A Nanobody on the Helical Face of an Epsilon/PezA-Type Antitoxin

The surface covered here is a mostly helical patch of an antitoxin epsilon/PezA domain-containing protein from Fusobacteriales. Small and greasy side chains lie beside tyrosines and a cluster of acidic residues, and a short loop borders the patch. A binder must therefore satisfy both oily and charged neighbours. Every structure and every verdict on binding below is computed; nothing has been measured in the laboratory.

Target sequence: MASLYEINLRREILREKSAEILADYDKYLDENNISYESLNPVRVLEKIISEIYRNIFKPEYETIEKLNEANIKLDLALEVLKKLN

The binder is a nanobody, numbered sequentially along the chain shown.

Starting nanobody: QVQLQESGGGLVQAGDSLRLSCTTSGSRFSSLSLGWFRQAPGEEREFGASITHDGDTDYADSVKGRFTISRDNAKNTVYLQMNSLKAEDTAVYYCAALFTNFPLPSGFYRYWGQGTQVTVSS

The predicted pose of the binder on its target:
């Protein structure tokens, strides 16, 4: 059973991780001249990562199960982004 | 690749208003999300306001209700309207840009203007 301190520490780590991936994603958009108006499927990564970044301190992410799921999503998103480069 | 130019800073009295502008060259402006940050001497750069490429805005609590960010895509310009200025608003104001549709902490921005000084005397 994880403490609130432990859960909030993981939330902080995941927020930083998601921000770092979003910065890498931002660089990808920049280097490839991908406009906002593009229906480029890479924008799905933005939705996935930003959902975690914005919501990690909301009640949805109060359990270890949800934090583990968030981390897996971030790892997969990062892997996809790396293969696009 | 993205160049940002701030203007509109100056010396004003407490209670005055001031409008800052941030202009970018080139055709990429409509794809940018832009933010205004500020830095007082000896302090860290602080988030002030941001606007997404589709017009959604966000504000720091310290400026909410007094500052308004807006954009004019035809002029490649973002504005920061600063009302009811206080001495604590004294800082260098910086424009910064991202291609993502929301703001990030200042350390993740690669594109910055040179800054414009705002000084509010009491």
């Amino acid at each position: 059973m994880a403490s609130l301190y432990e859960i909030n520490l993981r939330r902080e780590i995941l927020r930083e991780k998601s921000a770092e991936i979003l910065a890498d994603y931002d660089k990808y958009l920049d280097e490839n001249n991908i406009s906002y108006e593009s229906l480029n499927p890479v924008r799905v990564l933005e939705k996935i990562i930003s959902e975690i970044y914005r919501n990690i301190f909301k009640p949805e992410y109060e359990t270890i199960e949800k934090l583990n799921e968030a981390n897996i999503k971030l790892d997969l998103a990062l892997e996809v982004l790396k293969k696009l480069n | 690749q993205v160049q940002l130019q701030e203007s509109g800073g100056g010396l004003v009295q407490a209670g005055d208003s001031l409008r800052l502008s941030c202009t970018t060259s080139g055709s990429r402006f409509s794809s940018l999300s832009l933010g205004w940050f500020r830095q007082a001497p000896g302090e860290e750069r602080e988030f002030g306001a941001s606007i997404t490429h589709d017009g959604d805005t966000d504000y720091a609590d310290s400026v909410k209700g007094r500052f308004t960010i807006s954009r004019d895509n035809a002029k490649n310009t973002v504005y920061l309207q600063m009302n009811s200025l206080k001495a604590e608003d004294t800082a260098v104001y910086y424009c910064a840009a991202l291609f993502t549709n929301f703001p990030l902490p200042s350390g993740f921005y690669r594109y910055w203007g040179q800054g414009t000084q705002v000084t509010v005397s009491s």

In the starting model, the third binding loop (CDR3) does most of the work. Its Leu98, Phe99 and Thr100 lie along the target's Tyr25, Asp26, Leu29 and Asp30, while Phe102, Leu104 and Phe108 cover a greasier strip that includes the target's Ala19, Leu22 and Tyr53. The binder's Arg28 and Arg110 form salt bridges with target aspartates, and its Tyr111 hydrogen-bonds to Asp30. From CDR2, His53 and Asp54 reach the target's Tyr36. Each trial below changes the working design, meaning the best predicted design up to that point.

1. The first trial makes the mutation phenylalanine 102 to tyrosine, in CDR3. It is predicted to strengthen binding, and it enters the working design. The old ring lies against the target's Leu22, Ser50 and Tyr53; the new one rests on Tyr53 and Arg54. Nearby, the backbone of the binder's Phe99 gains a hydrogen bond to the target's Arg43. A likely reason is that tyrosine's polar hydroxyl suits the mixed surroundings of Ser50 and Arg54 better than a purely greasy ring does.

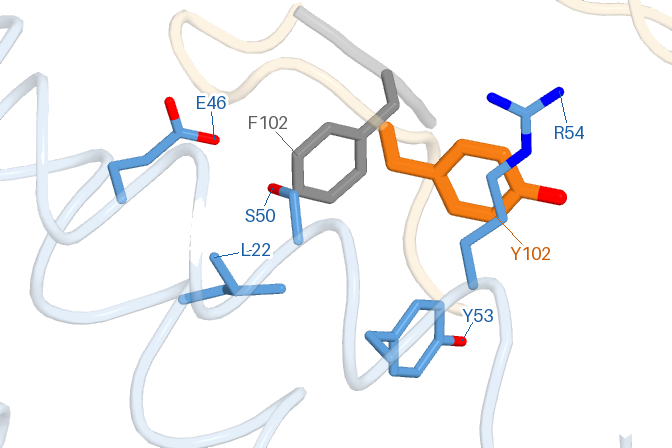
Close-up of phenylalanine 102 to tyrosine, with the old side chain in gray, the new one in orange, and the target's Leu22, Glu46, Ser50, Tyr53 and Arg54 in blue. Throughout, dashed lines are the polar contacts of just the one model drawn; the discussion ignores those that don't recur across predictions.

2. Leucine 104 to lysine, also in CDR3, is the next mutation, and the modelled interface deteriorates. The working design keeps its leucine, which sits against the target's Ala19, Leu22 and Tyr53. Lysine retains only a slight contact with Tyr53. Elsewhere the binder gains a salt bridge from Asp56 to the target's Arg54, but this does not rescue the prediction. Probably a charged side chain is poorly matched to such a greasy pocket.

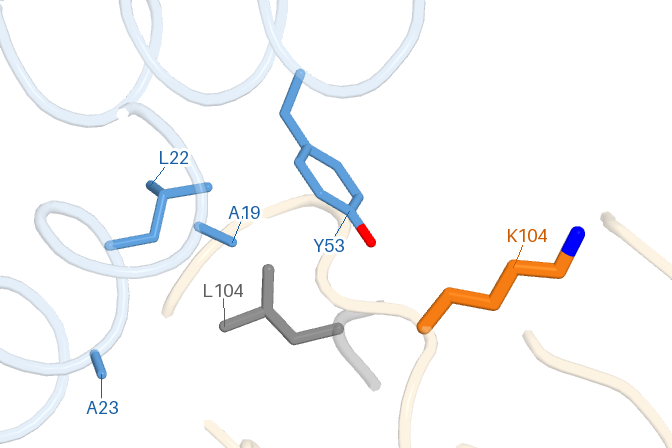
Close-up of leucine 104 to lysine, near the target's Ala19, Leu22, Ala23 and Tyr53.

3. In this trial leucine 98 becomes methionine, a mutation at the start of the CDR3 contact region. The result is a poorer predicted binder, so leucine stays. Leucine 98 packs against the target's Asp26, whereas methionine only grazes it. Both side chains are hydrophobic and of similar size, so the loss may reflect shape: the longer, more flexible methionine seems to fit less well here.

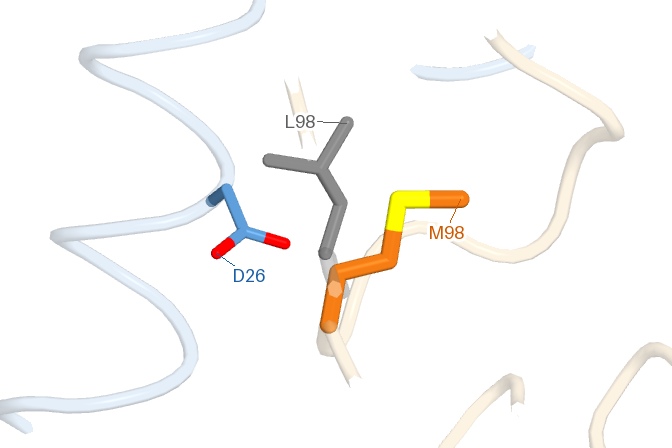
Close-up of leucine 98 to methionine, beside the target's Asp26.

4. Proline 103 to tryptophan places a large aromatic side chain in the middle of CDR3. The mutation is predicted to be neutral, and the working design is unchanged. Both the proline and the tryptophan make only marginal contact with the target's Tyr53. The binder's Arg110 loses a hydrogen bond to the backbone of Asp26, with no clear predicted cost. The added bulk apparently finds little of the target to cover.

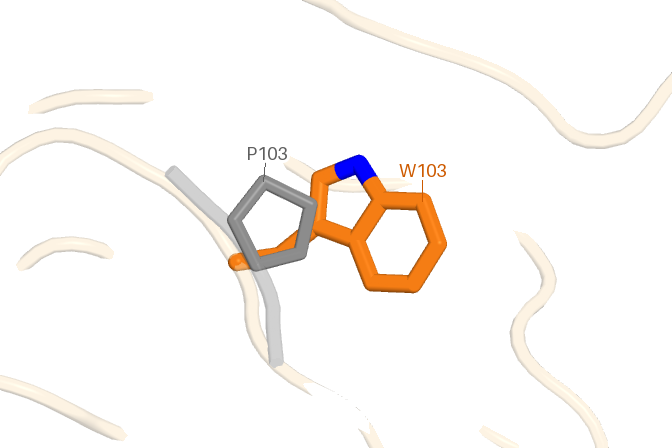
Close-up of proline 103 to tryptophan, with no target residue near enough to be drawn.

5. The mutation leucine 98 to arginine sets a positive charge near the target's Asp26. Binding is predicted to be much weaker, and leucine is retained. On paper the opposite charges should attract, yet arginine makes only a slight contact with Asp26 and no salt bridge forms in the model. The likely lesson is that this position rewards a compact greasy side chain more than a matching charge.

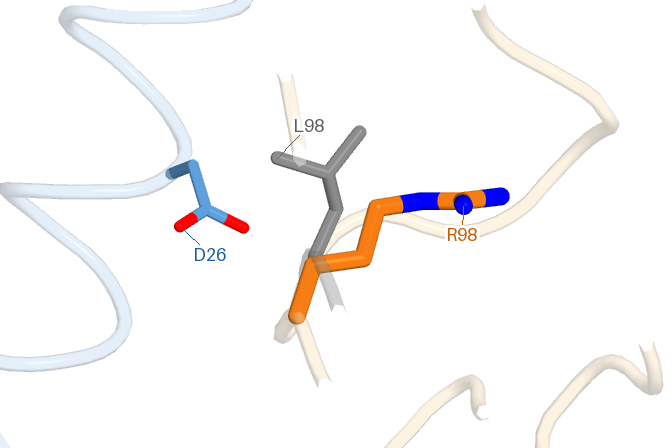
Close-up of leucine 98 to arginine, beside the target's Asp26.

6. Histidine 53 to proline moves attention to CDR2. This mutation leaves predicted binding about the same, so histidine remains. Either residue packs on the target's Tyr36, and with proline in place the neighbouring Ser31 of the binder also comes into contact with Tyr36 and Ser35. Since proline keeps the main contact, the imidazole ring seems to offer nothing essential at this spot.

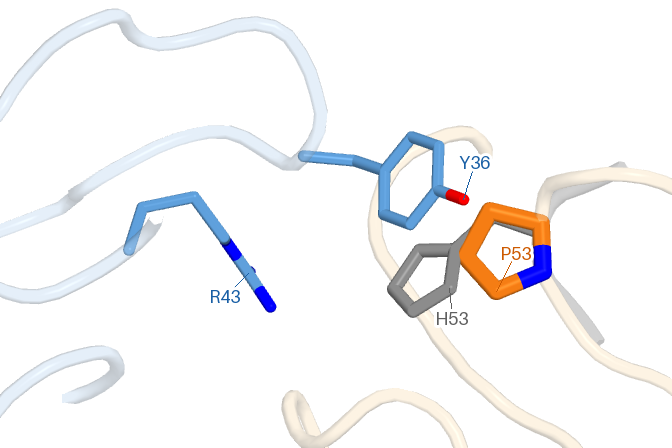
Close-up of histidine 53 to proline, near the target's Tyr36 and Arg43.

7. Proline 103 is mutated again, this time to phenylalanine. The variant is predicted to bind worse and is set aside. Phenylalanine, like proline, hardly meets the target's Tyr53. The changes lie further off: the binder's Arg28 no longer packs on Asp30, Asp54 no longer packs on Tyr36, and the backbone of Phe99 loses its hydrogen bond to Arg43. Why phenylalanine should do this when the larger tryptophan is neutral is not explained by the contacts.

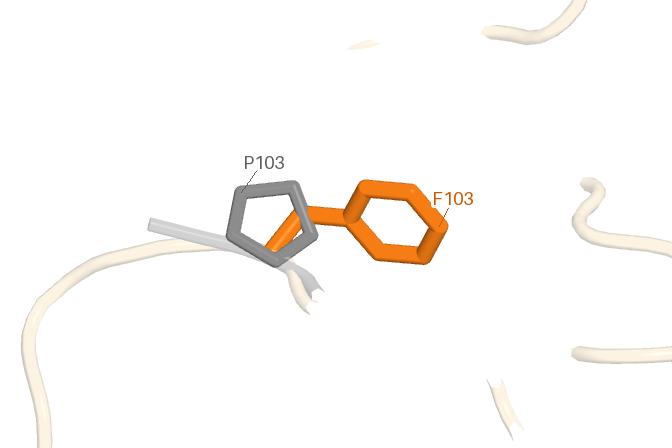
Close-up of proline 103 to phenylalanine, with no target residue near enough to be drawn.

8. Leucine 98 to threonine exchanges a greasy side chain for a smaller, polar one. The mutation is predicted to be strongly deleterious, and the working design still carries leucine. Threonine does gain a hydrogen bond to the target's Asp26. Meanwhile the binder's Leu104 loses its packing on Ala19 and Tyr53. The new hydrogen bond evidently does not make up for the hydrophobic bulk given up, if that is indeed the cause.

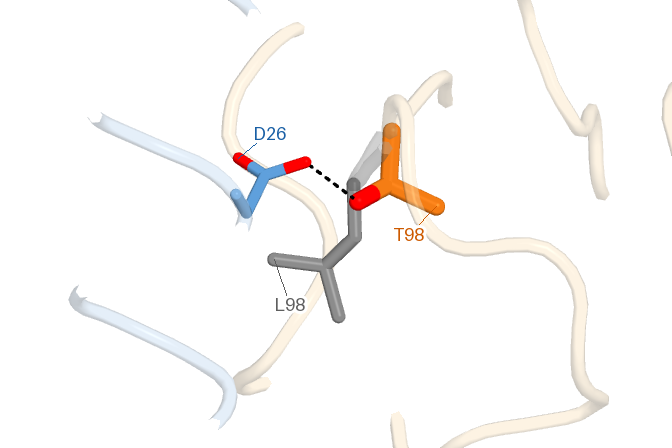
Close-up of leucine 98 to threonine, beside the target's Asp26.

9. With leucine 98 to phenylalanine, the side chain stays hydrophobic but becomes a larger aromatic ring. This mutation is predicted to weaken binding, and leucine is kept. The ring barely reaches the target's Asp26, although the binder's Phe99 now packs there instead. On the CDR2 side, Asp54 loses both its hydrogen bond to Tyr36 and its packing on it. Plausibly the ring is too big for the space leucine fills.

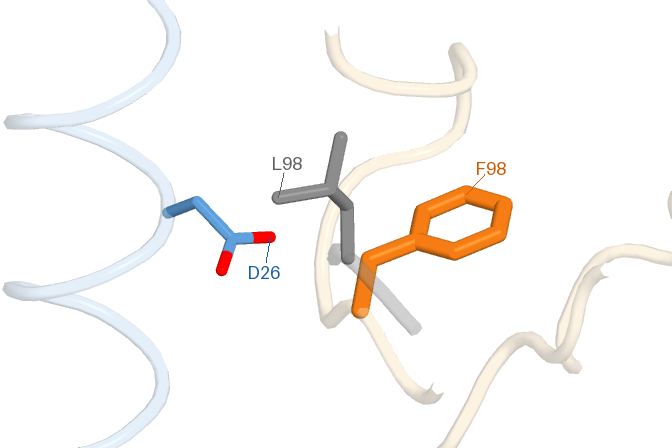
Close-up of leucine 98 to phenylalanine, beside the target's Asp26.

10. Threonine 100 to leucine alters the centre of CDR3. The modelled interface improves, and the mutation is carried forward. Threonine touches the target's Leu22, Asp26 and Glu46; leucine keeps all three and adds Tyr25, though the backbone hydrogen bond to Asp26 is no longer seen. The binder's Leu104 also picks up contact with Ala23. The gain probably comes from more hydrophobic surface against Leu22 and Tyr25.

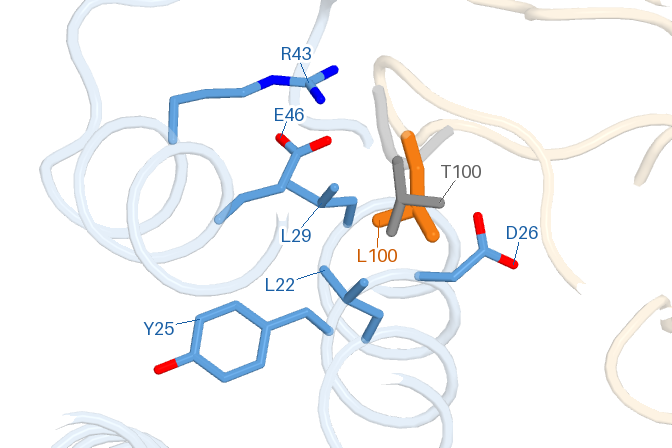
Close-up of threonine 100 to leucine, among the target's Leu22, Tyr25, Asp26, Leu29, Arg43 and Glu46.

11. Next comes phenylalanine 99 to aspartate, a change from a large ring to a small negative charge. Predicted binding collapses, and the mutation is rejected. Phenylalanine packs on the target's Leu29 and Asp30, while its backbone hydrogen-bonds to Asp26 and Arg43. For the aspartate variant the modelling yields no trustworthy placement, so there are no new contacts to interpret. Repulsion from the target's Asp26 and Asp30 is a reasonable suspect.

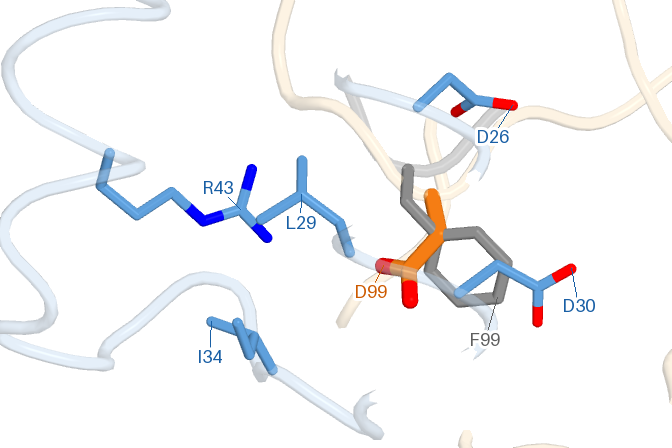
Phenylalanine 99 to aspartate, with the variant laid onto the earlier design's pose near the target's Asp26, Leu29, Asp30, Ile34 and Arg43.

12. Tyrosine 111 to tryptophan, near the end of CDR3, is a far poorer predicted binder. The working design therefore holds on to tyrosine, which packs on the target's Asp30 and hydrogen-bonds to it. Tryptophan loses that hydrogen bond and keeps only a faint contact. The disturbance spreads, as the binder's Leu98 also comes away from Asp26. The larger ring system, without tyrosine's hydroxyl, is presumably a poor substitute here.

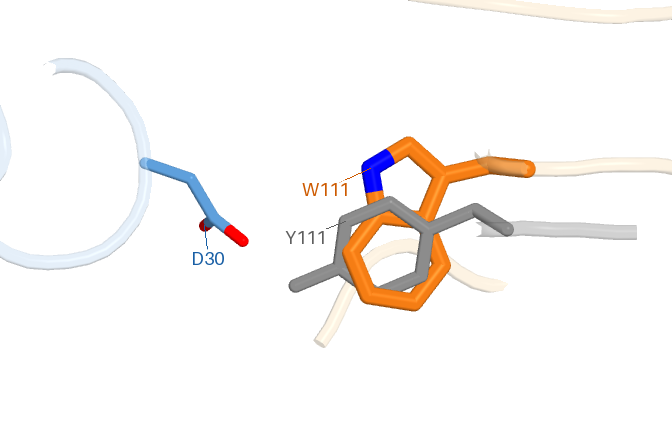
Close-up of tyrosine 111 to tryptophan, beside the target's Asp30.

13. In asparagine 101 to arginine, a neutral CDR3 side chain gives way to a long, positively charged one. The mutation is predicted to be beneficial and joins the working design. Residue 101 packs on the target's Tyr36 before and after, and its backbone hydrogen bond to Glu46 persists while another, to Tyr36, appears. The backbones of the binder's Phe99 and Leu100 also gain hydrogen bonds to Tyr36. Arginine's charge may be helped by nearby Glu46, although no salt bridge is modelled.

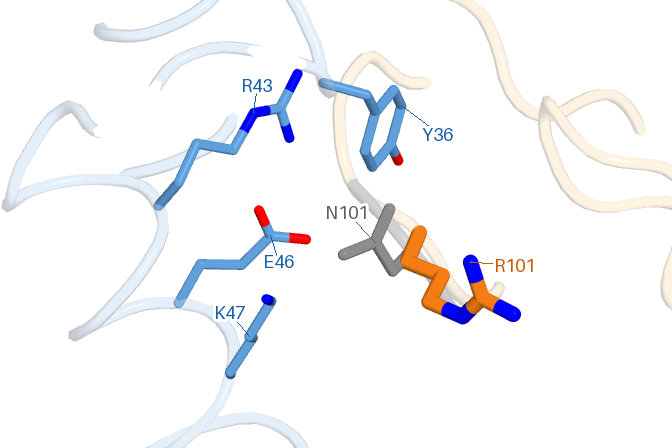
Close-up of asparagine 101 to arginine, near the target's Tyr36, Arg43, Glu46 and Lys47.

14. Phenylalanine 99 to histidine keeps a ring but makes it smaller and more polar. It is predicted to bind worse, so phenylalanine stays. Residue 99 itself keeps its packing on the target's Asp30 and its backbone hydrogen bonds to Asp26, Tyr36 and Arg43. What disappears is the binder's Arg28 contact with Asp30, salt bridge included. The contacts do not show how the mutation causes this, but a less greasy ring may simply be less favourable here.

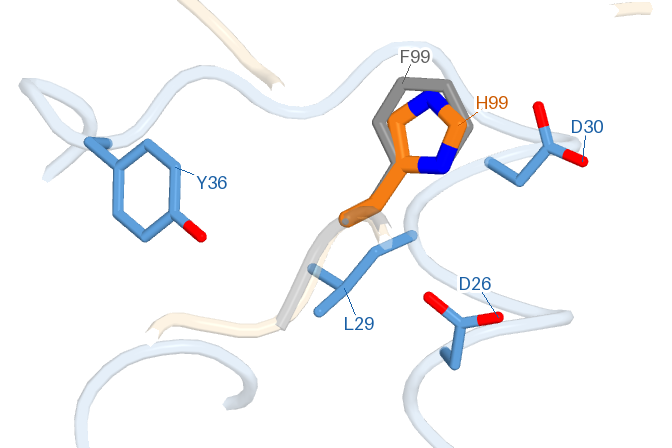
Close-up of phenylalanine 99 to histidine, near the target's Asp26, Leu29, Asp30 and Tyr36.

15. Phenylalanine 108 to tyrosine adds one hydroxyl to a ring late in CDR3. The effect is predicted to be neutral, and the working design does not change. Both rings pack on the target's Ala19, Glu20 and Ala23. Because the contacts are the same, the hydroxyl seems neither to gain a partner nor to get in the way.

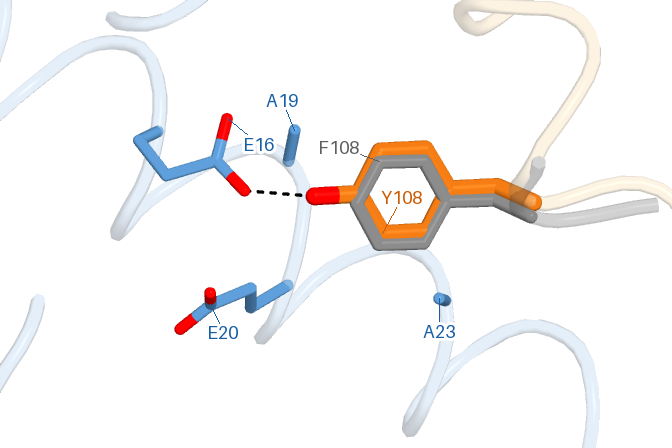
Close-up of phenylalanine 108 to tyrosine, near the target's Glu16, Ala19, Glu20 and Ala23.

16. Leucine 100 to glutamate puts a negative charge at the centre of the loop. This mutation is predicted to weaken binding severely, and leucine remains. In the working design, leucine touches the target's Leu22, Tyr25, Asp26 and Glu46. With glutamate, the model no longer settles on a dependable arrangement, which leaves no contacts to compare. A charge set among greasy neighbours and two target acids is likely to be unwelcome.

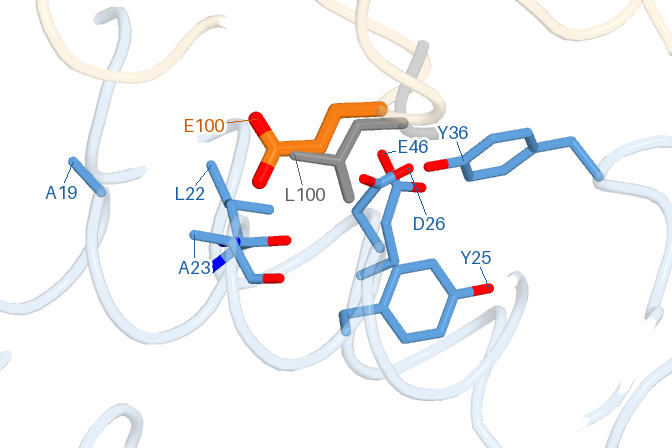
Close-up of leucine 100 to glutamate, among the target's Ala19, Leu22, Ala23, Tyr25, Asp26, Tyr36 and Glu46.

17. Tyrosine 102 to histidine returns to the position of the first trial. Predicted binding is essentially unchanged, and tyrosine is kept. Either ring packs on the target's Arg54. The binder's Arg101 gives up its packing on Tyr36, while Pro105 gains contact with Tyr53. Histidine is also a polar aromatic residue, which may be why it is tolerated.

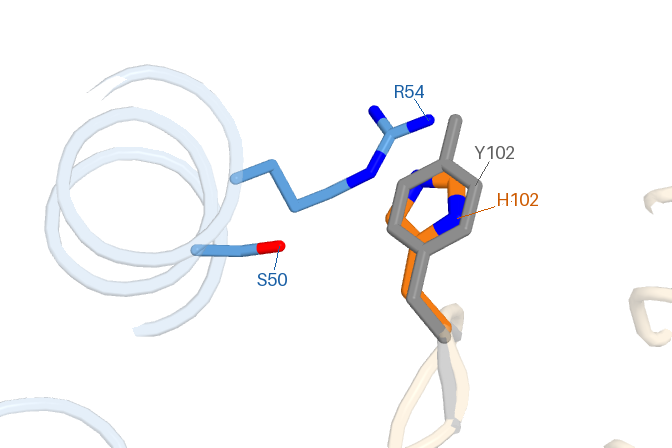
Close-up of tyrosine 102 to histidine, near the target's Ser50 and Arg54.

18. Tyrosine 102 to phenylalanine removes the hydroxyl again, now with leucine 100 and arginine 101 in place. The modelled interface deteriorates, and the mutation is not adopted. Phenylalanine actually touches more of the target, packing on Ser50, Tyr53 and Arg54 where tyrosine meets only Arg54. However, the backbone of the binder's Arg101 loses its hydrogen bond to Tyr36. As in the first trial, the polar ring is favoured over the purely greasy one.

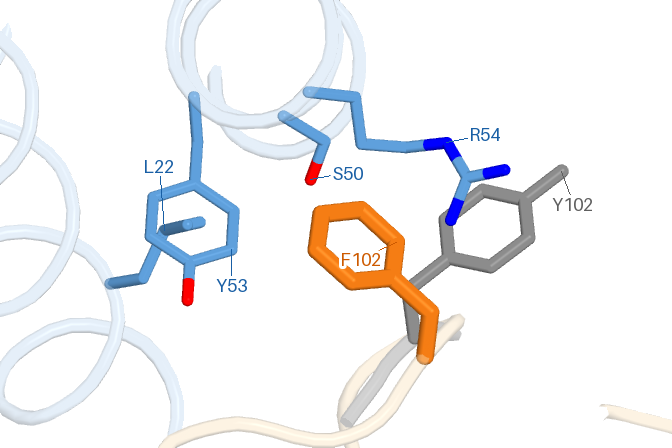
Close-up of tyrosine 102 to phenylalanine, near the target's Leu22, Ser50, Tyr53 and Arg54.

The best predicted design is thus the one reached in trial 13. It combines tyrosine 102, leucine 100 and arginine 101, and is predicted to bind far better than the starting nanobody.

Final nanobody: QVQLQESGGGLVQAGDSLRLSCTTSGSRFSSLSLGWFRQAPGEEREFGASITHDGDTDYADSVKGRFTISRDNAKNTVYLQMNSLKAEDTAVYYCAALFLRYPLPSGFYRYWGQGTQVTVSS

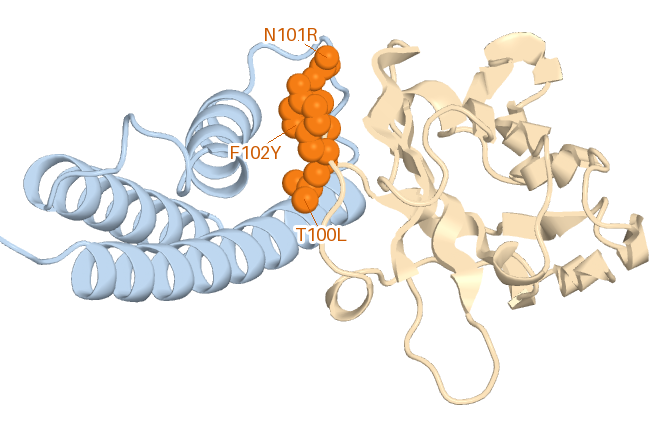
The whole final complex, with the target in pale blue, the nanobody in pale orange, and the side chains that differ from the start as orange spheres.

What this target wants from a binder, as far as the predictions go, is a CDR3 that is greasy at its core and polar or positively charged in selected places. At position 98 they favor leucine, since methionine, phenylalanine, arginine and threonine all do worse beside the target's Asp26. At 99 they favor phenylalanine over histidine, and strongly over aspartate. Position 100 calls for a hydrophobic side chain against Leu22 and Tyr25: leucine improves on threonine, and glutamate is very poor. Leucine also suits position 104, where lysine is the one alternative tried.

Around this core, the predictions favor arginine over asparagine at 101, near Tyr36 and Glu46, and a polar aromatic residue at 102, where tyrosine and histidine rank alike and phenylalanine falls behind. Tyrosine is much preferred to tryptophan at 111, beside Asp30. The binder's Arg28 and Arg110 form salt bridges with the target's aspartates in the final model; they were never varied, so their importance is only inferred.

Other positions are more forgiving. Position 108 accepts phenylalanine or tyrosine, and 53 accepts histidine or proline. Position 103 tolerates tryptophan but not phenylalanine, for reasons that remain unclear. Above all, the predictions advise against negative charge at 99 or 100, close to the target's own acids, and against assuming that a positive charge or a new hydrogen bond near Asp26 can replace a well-fitting leucine at 98.